Researcher: The target is a DUF3067 domain-containing protein: MTGEDLRQLLLNKWGRSYDVQLRRTQGKIFLQVMWKYLEQASFPLSEAEYKAHLDSIASYLNEFGGVGQVRTYITQTRDRPRLGKAVSIPLDLGERASEWLL

The starting binder is a nanobody: EVQLVESGGGVVQPGGSLRLSCAASGSDPRIYIMYWYRQAAGIERELIATITIRGRIDYVDSVKGRFTISRDNSENTMYLQMNSLRAEDTGLYYCAAFIVVNDVFGTYWGQGTLVTVSS

This is the structural model for those sequences.
């Protein structure tokens, strides 16, 4: 998976290049699809910065085996990112991912 | 605060070599992935090399066999050895890192170091 693949997944599902964040909460890793998006005039990142950020996230998912979980969750969800309510994807990345985050 | 500082840029003739360095500073940064990007005038910033915390390395096709990325985990320093330089390699070279700070992952950027390849 590349960052462009991840962007296309968001575009195909919701029609927008949503911001994506990885976050650790209570020892667990979540991929959060946020409600802000690149096509919005107030979006804080340039297109280049956004692409680089998605490349970072995709590289992390490749390294720790999260790609399939993300594709499946986004494909199946009926939810959409909304103001104040991200789509939060829980990731099961195994013990080594958790150790490195501690 | 995490800061990335590039060094080693300069002017070199075609066929020459340069070694770029990127030092990460800050209190206890956990760096998962490090990158080199470059930007020529009028062109979008291009990812050229990646090294992960597990030692996985990837290059864009245009630099394969000429550029070598490496990482010194004990010093939080990344290197880019650039050999057989060409005019099209001219640009501003940025290091970047994917780092977790306070449970949030983010990409941090250096200021860039200029590489000029000209006869």
């Amino acid at each position: 998976m590349t960052g462009e693949d991840l962007r296309q997944l968001l575009l195909n599902k919701w029609g927008r290049s949503y911001d994506v964040q990885l976050r650790r909460t209570q020892g667990k890793i979540f991929l959060q699809v946020m409600w802000k998006y690149l096509e919005q005039a107030s979006f804080p990142l340039s297109e280049a910065e956004y692409k680089a950020h998605l490349d970072s996230i995709a590289s992390y998912l490749n390294e720790f085996g999260g790609v399939g979980q993300v594709r499946t969750y986004i494909t199946q969800t009926r939810d959409r990112p909304r103001l104040g309510k991200a789509v939060s994807i829980p990731l099961d990345l195994g013990e080594r991912a958790s150790e490195w985050l501690l | 605060e995490v800061q990335l500082v590039e060094s080693g840029g300069g002017v070199v003739q075609p066929g020459g070599s340069l070694r770029l360095s990127c030092a990460a500073s800050g209190s206890d940064p956990r760096i998962y992935i490090m990158y080199w990007y470059r930007q020529a005038a009028g062109i979008e910033r291009e990812l050229i090399a990646t090294i992960t915390i597990r030692g996985r390395i990837d290059y864009v096709d245009s630099v394969k066999g000429r550029f070598t990325i490496s990482r010194d985990n004990s010093e939080n320093t990344m290197y880019l050895q650039m050999n057989s330089l060409r005019a099209e390699d001219t640009g501003l070279y940025y290091c970047a890192a994917f780092i977790v700070v306070n449970d949030v992952f983010g990409t941090y950027w250096g200021q860039g170091t200029l590489v000029t390849v000209s006869s």

Where do they meet?

Modeller: All structures and binding effects here are computed, not measured. Numbering is sequential along each chain, without an antibody scheme. The binder's CDR3 pairs with a target strand at Leu22 and Arg24, and covers a helix bearing Ser56 and Tyr60. CDR1 and CDR2 reach target Glu63, Phe64 and Trp100.

Researcher: What does p.Ile53Leu + p.Arg56Lys + p.Asp103Tyr + p.Phe105Arg do?

Modeller: Binder Ile53 touches target Trp100, Arg56 grazes target Glu63, Asp103 salt-bridges target Arg24, and Phe105 sits among target Leu22, Ile29 and Tyr60. Predicted affinity decreases sharply, with no reliable pose. Losing the bridge and putting charge into a hydrophobic patch are plausible causes.

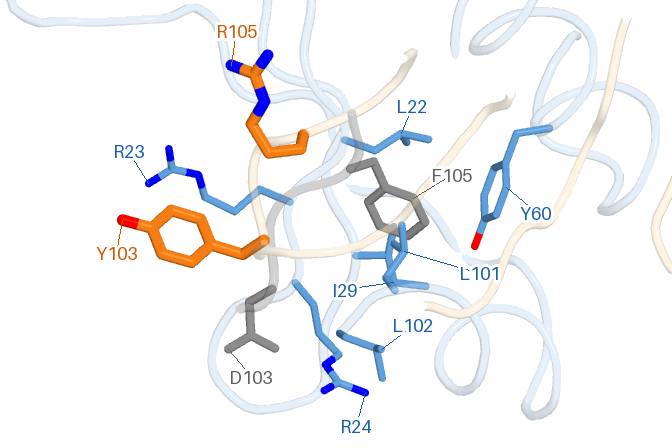
Binder p.Phe105Arg + p.Asp103Tyr near target Leu22, Arg24 and Tyr60, with old side chains gray, new ones orange and target residues blue. Each close-up shows one of several predicted models, with close polar atoms joined by dashes; the text counts only contacts that most of the models share.

Researcher: And p.Arg30Ile + p.Arg54Gly?

Modeller: These arginines hydrogen-bond to the target backbone at Leu102 and Glu63, respectively. Predicted affinity is about unchanged, so the starting design stays the parent. Both replacements make only glancing contact. Each arginine lies near a target arginine, so relief of repulsion may offset the lost bonds.

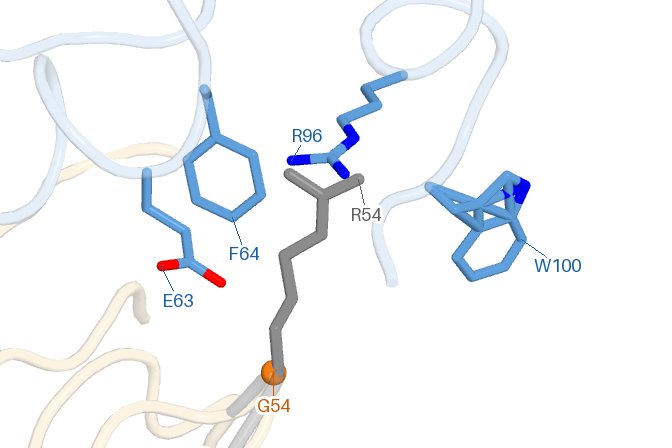
Binder p.Arg54Gly beside target Glu63, Arg96 and Trp100.

Researcher: What about p.Val104Glu?

Modeller: Binder Val104 only brushes target Leu22 and Arg23. There is no clear predicted gain or loss, and the parent stays. The glutamate forms a salt bridge with target Arg23, which perhaps only repays the cost of taking water away from the charges.

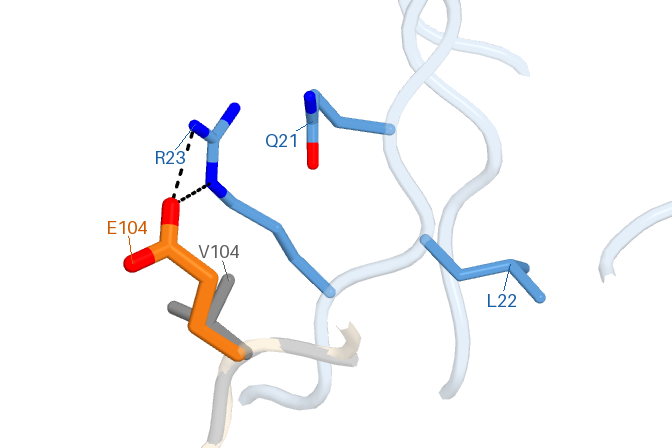
Binder p.Val104Glu beside target Gln21, Leu22 and Arg23.

Researcher: And p.Val104Leu + p.Gly106Ser?

Modeller: That replaces the same valine and a glycine with no steady target contact. Predicted affinity increases, and this mutant becomes the parent. Binder Leu104 rests against target Gln21 and Arg23, while binder Ser106 stays out of contact. Leucine may better reach the nonpolar stems of those side chains, though serine could contribute through loop shape.

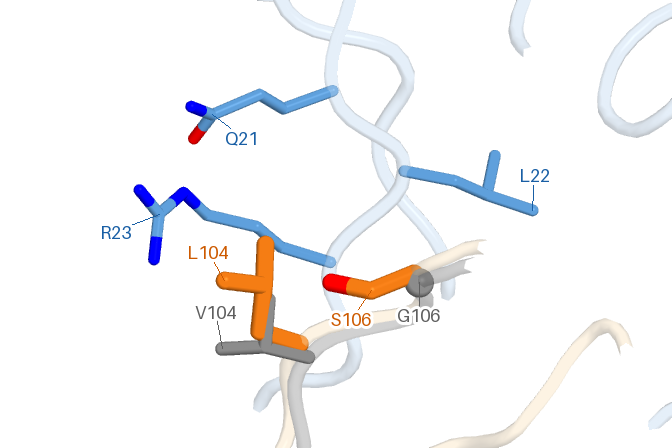
Binder p.Val104Leu + p.Gly106Ser with target Gln21, Leu22 and Arg23.

Researcher: How does p.Ile53Leu + p.Arg56Tyr + p.Val100Trp + p.Leu104Ile fare?

Modeller: In the parent, Ile53 meets target Trp100, Arg56 grazes target Glu63, Val100 touches target Arg24, and Leu104 lies against target Gln21 and Arg23. The mutant is expected to be a weaker binder and is dropped. Its new tryptophan reaches target Arg23, Arg24 and Leu101, but binder Ile104 misses target Gln21, and binder Thr52 loses its hydrogen bond to target Glu63. The added bulk may shift the fit.

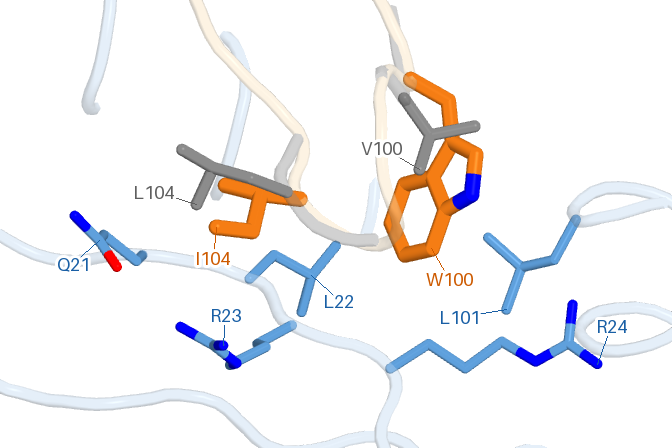
Binder p.Val100Trp + p.Leu104Ile near target Gln21, Arg23, Arg24 and Leu101.

Researcher: What happens with p.Tyr32Leu + p.Arg54Leu + p.Phe98Gln + p.Asp103Ser?

Modeller: Binder Tyr32 contacts target Tyr60, Phe64 and Trp100; binder Arg54, target Glu63 and Phe64; binder Phe98, target Leu22, Ser56, Ile57 and Tyr60. The aspartate pairs with target Arg24. The predicted loss is large, and no dependable pose emerges. Removing two aromatic rings and a salt bridge together probably strips away too much.

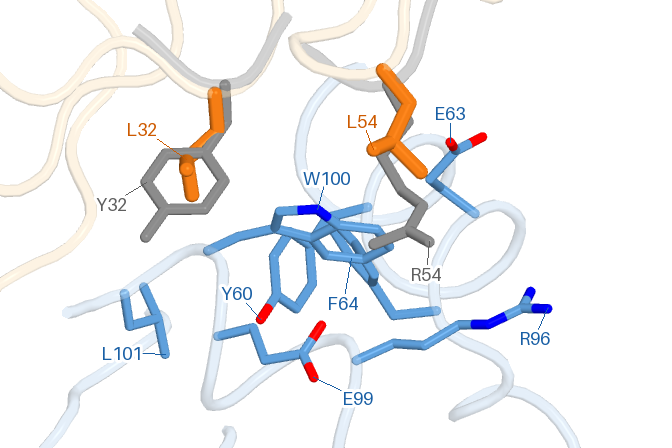
Binder p.Arg54Leu + p.Tyr32Leu near target Tyr60, Glu63, Phe64 and Trp100.

Researcher: And p.Arg56Asn + p.Phe98Leu + p.Asp103Ile + p.Leu104Asp?

Modeller: Binder Arg56 is peripheral, Phe98 spans the target's strand and helix, and Asp103 and Leu104 engage target Arg24 and Arg23. Predicted affinity decreases steeply, so the parent stays. The complex cannot be placed with confidence; disrupted CDR3 contacts are a likely cause, but no single mutation can be blamed.

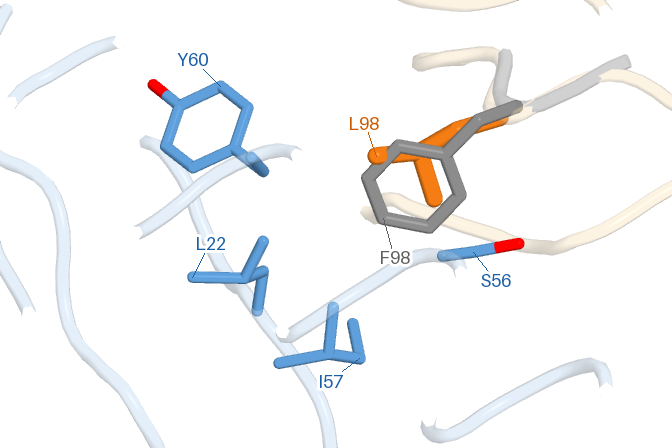
Binder p.Phe98Leu among target Leu22, Ser56, Ile57 and Tyr60.

Researcher: What about p.Pro29Ile + p.Thr107Leu?

Modeller: Binder Pro29 has no steady contact, and Thr107 hydrogen-bonds to target Ser56. This is a predicted gain, and both mutations carry forward. The isoleucine stays off the target, while the leucine leans on target Ala52. Nonpolar packing may be worth more here than a hydrogen bond that water can replace, although removing proline could also alter CDR1.

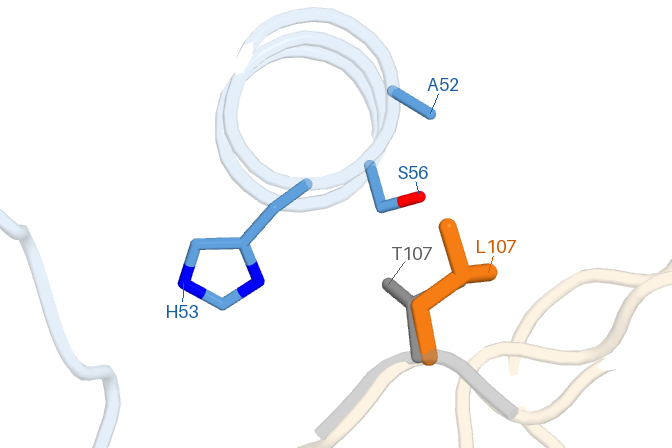
Binder p.Thr107Leu beside target Ala52, His53 and Ser56.

Researcher: How about p.Phe98Glu + p.Leu104Tyr?

Modeller: The phenylalanine sits against target Leu22, Ile57 and Tyr60, and the leucine against target Arg23. The mutant is expected to be a far weaker binder and has no trustworthy pose. Burying a carboxylate among hydrophobic residues is the likeliest problem, though the tyrosine may add to it.

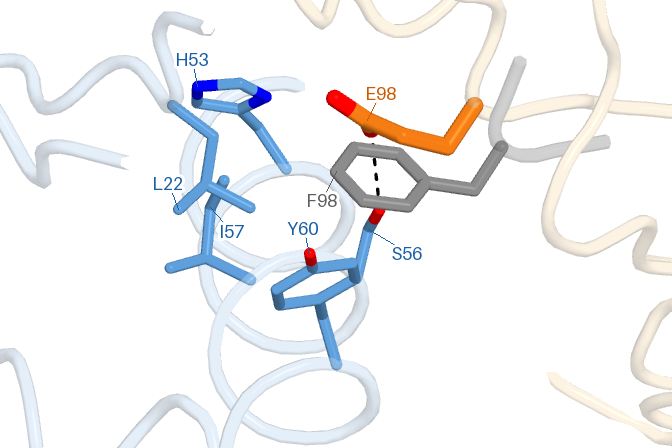
Binder p.Phe98Glu among target Leu22, Ile57 and Tyr60.

Researcher: And p.Arg30Lys + p.Phe98Met?

Modeller: Here binder Arg30 bonds to the backbone of target Trp100, and binder Phe98 fills that same patch. Predicted affinity holds about level, and neither mutation is kept. The lysine has no steady contact, but methionine still meets target Ser56, Ile57 and Tyr60, suggesting that a flexible hydrophobic chain can stand in for the ring.

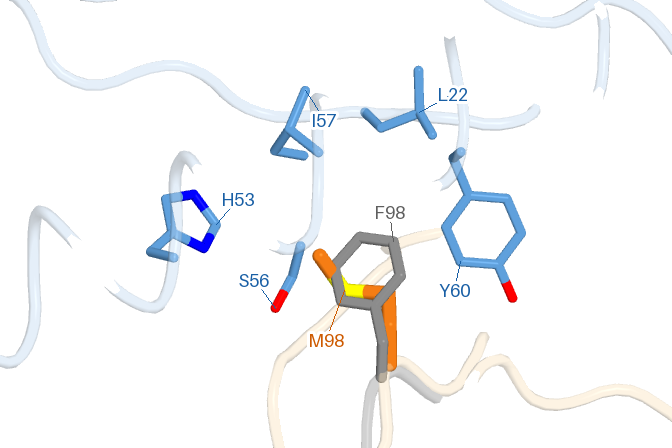
Binder p.Phe98Met among target Leu22, Ser56, Ile57 and Tyr60.

Researcher: What does p.Val100Leu do alone?

Modeller: In this parent, Val100 has no steady target contact. Predicted affinity increases, giving a new parent. The leucine only skims target Arg24 and Leu101, so contacts hardly explain the gain; longer reach or a different loop preference might.

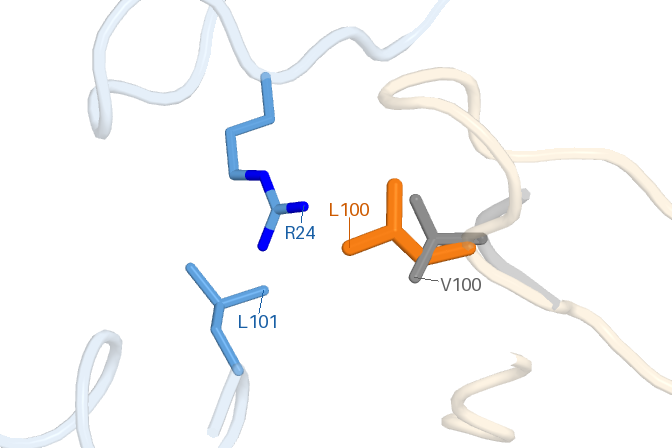
Binder p.Val100Leu near target Arg24 and Leu101.

Researcher: And p.Asp28Gly + p.Arg30Ser + p.Tyr32Phe + p.Val101Pro?

Modeller: Binder Asp28 and Val101 lack steady contacts. Binder Arg30 and Tyr32 bond to the target backbone at Leu102 and Trp100, and the tyrosine also sits among the target's aromatic rings. A large predicted loss follows, and the parent stays. The phenylalanine touches target Tyr60 and Leu101 but not Phe64 or Trp100, while the other replacements make no lasting contact. Proline may distort CDR3, or losing both backbone bonds may loosen CDR1.

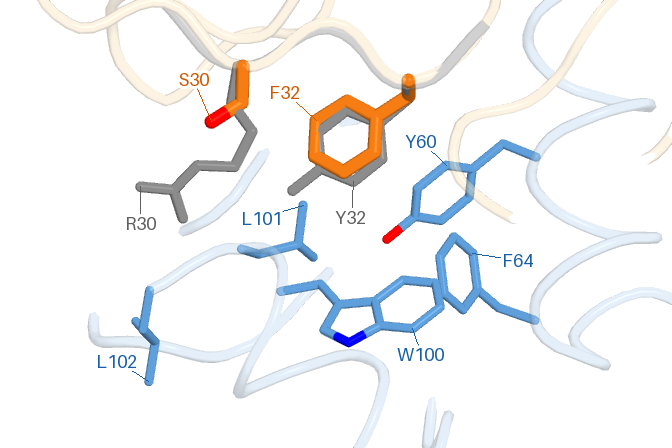
Binder p.Tyr32Phe + p.Arg30Ser near target Tyr60, Phe64, Trp100 and Leu102.

Researcher: What about p.Tyr32Phe + p.Arg54Leu?

Modeller: Besides that tyrosine, this replaces an arginine that now salt-bridges target Glu63 and touches target Phe64 and Trp100. The mutant is expected to bind about as well as the parent, which stays. Binder Phe32 has no steady contact, while Leu54 meets target Glu63 and Arg96. New packing between binder Ile53 and target Phe64 may help compensate.

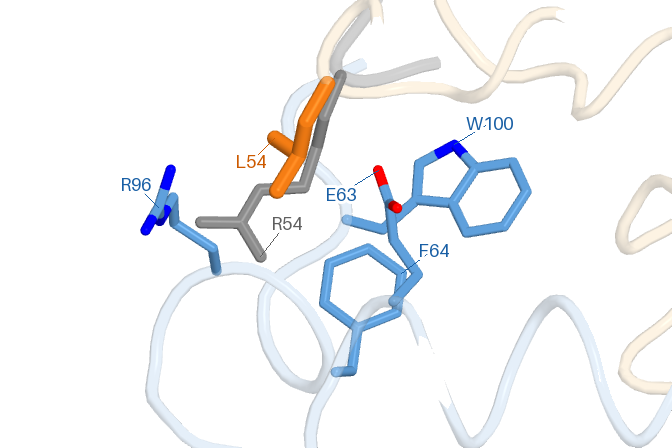
Binder p.Arg54Leu beside target Glu63, Phe64, Arg96 and Trp100.

Researcher: How does p.Phe105Arg + p.Leu107Met fare?

Modeller: Binder Phe105 pairs its backbone with target Leu22 and nestles against target Ile29 and Tyr60; binder Leu107 touches target Ala52. Predicted affinity decreases greatly, leaving no reliable pose. Both mutants with arginine at binder position 105 behave this way, suggesting the patch tolerates charge poorly, though neither isolates that mutation.

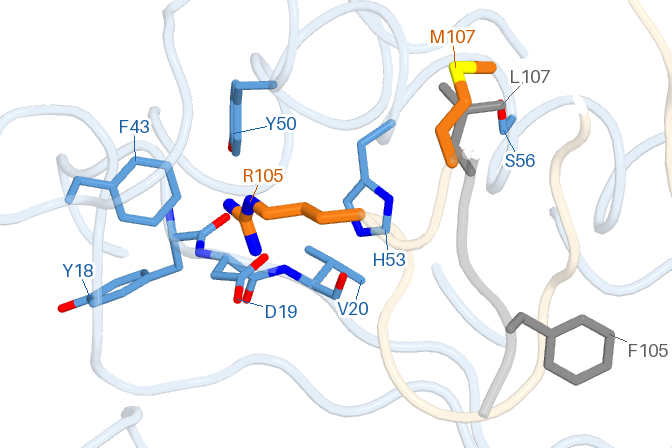
Binder p.Phe105Arg + p.Leu107Met laid onto the parent's pose, with target Tyr18, Val20, Phe43 and His53.

Researcher: And p.Tyr35Thr + p.Phe105Met?

Modeller: Binder Tyr35 hydrogen-bonds to target Ser56, and binder Phe105 sits as just described. Predicted affinity scarcely moves, so the parent remains. Threonine makes no steady contact, but methionine keeps the backbone pairing and still touches target Leu22 and Tyr60. Hydrophobic character seems to matter more there than aromaticity.

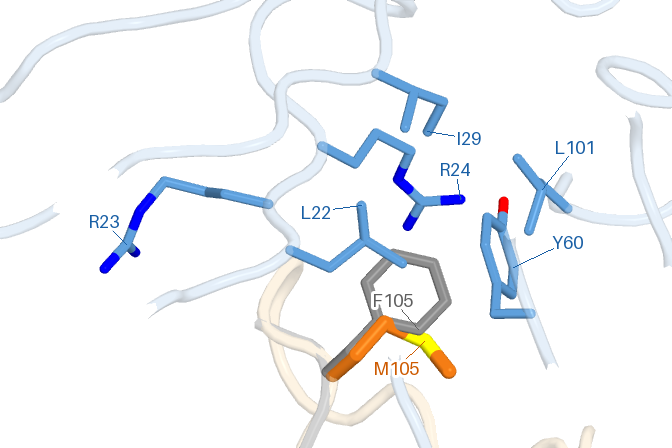
Binder p.Phe105Met among target Leu22, Ile29 and Tyr60.

Researcher: What happens with p.Arg56Tyr + p.Leu100Ala?

Modeller: In this parent, Arg56 salt-bridges target Glu63, and the leucine skims target Arg24 and Leu101. The result is a predicted loss, and neither is kept. Tyrosine has no steady contact, alanine only grazes target Leu101 and Leu102, and binder Tyr32 leaves target Tyr60 and Phe64. The missing bridge and the shorter side chain at binder position 100 could both contribute.

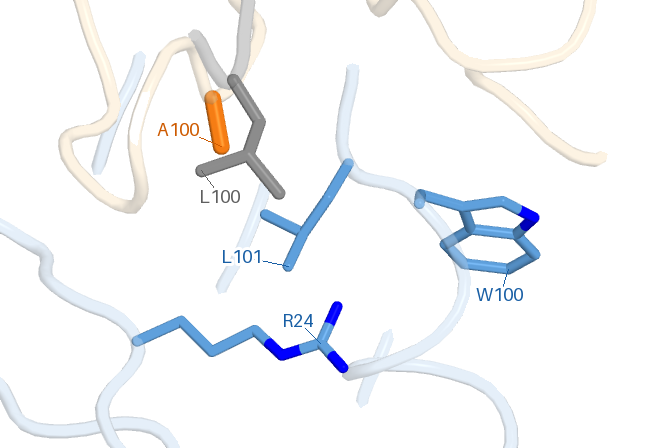
Binder p.Leu100Ala near target Arg24, Trp100 and Leu101.

Researcher: And p.Asp28Gly + p.Tyr32Phe + p.Val101Lys + p.Asn102Asp?

Modeller: Of these binder residues, only Tyr32 has steady contacts, with target Tyr60, Phe64, Trp100 and Leu101. The mutant is expected to be a stronger binder and becomes the parent. Phenylalanine keeps the aromatic contacts without the hydrogen bond to target Trp100, and the other replacements stay off the target. Contacts do not explain the gain. Since p.Asp28Gly + p.Tyr32Phe also appears in a large predicted loss, the accompanying mutations seem to matter, perhaps through loop shape or charge.

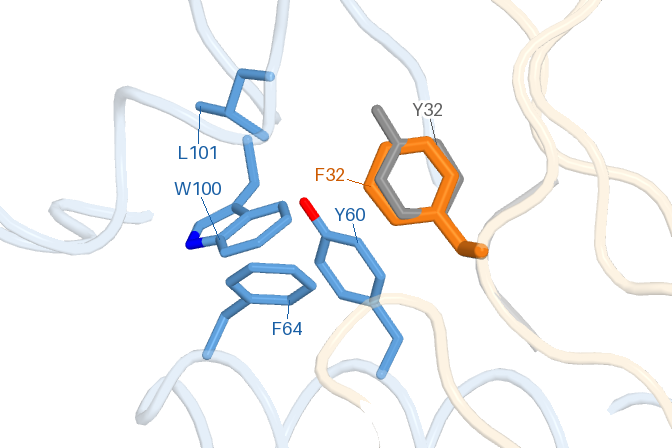
Binder p.Tyr32Phe among target Tyr60, Phe64, Trp100 and Leu101.

Researcher: Which design is best overall?

Modeller: That latest parent: EVQLVESGGGVVQPGGSLRLSCAASGSGIRIFIMYWYRQAAGIERELIATITIRGRIDYVDSVKGRFTISRDNSENTMYLQMNSLRAEDTGLYYCAAFILKDDLFSLYWGQGTLVTVSS

It carries p.Asp28Gly + p.Pro29Ile + p.Tyr32Phe + p.Val100Leu + p.Val101Lys + p.Asn102Asp + p.Val104Leu + p.Gly106Ser + p.Thr107Leu. It is expected to be a far stronger binder than the start, and its interface is modelled with confidence.

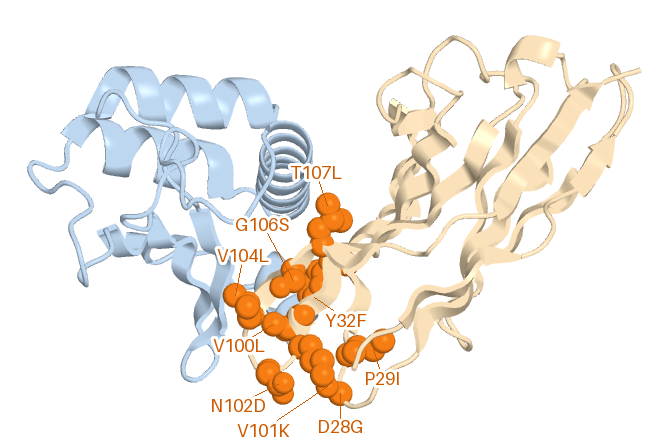
The whole final complex, with the target pale blue, the binder pale orange and side chains that differ from the start as orange spheres.

Researcher: What does this target want from a binder?

Modeller: The predictions favor large hydrophobic side chains at binder positions 98 and 105, against target Leu22 and Tyr60. Phenylalanine suits both, and methionine appears tolerated at either. Binder residues 103 and 105 pair their backbones with the target strand, and Asp103 adds a salt bridge to target Arg24. Around that core, leucine is favored at binder positions 100, 104 and 107, though only the first is tested alone.

The favored interface also places an aromatic ring at binder position 32 against target Tyr60, Phe64 and Trp100, and surrounds target Glu63 with binder Thr52, Arg54 and Arg56, of which Arg54 appears replaceable.

The predictions argue against charge at binder positions 98 and 105, replacing Asp103, tyrosine at 56 and proline at 101, although each warning comes from combined mutations. An extra salt bridge at the rim does not by itself ensure a predicted gain.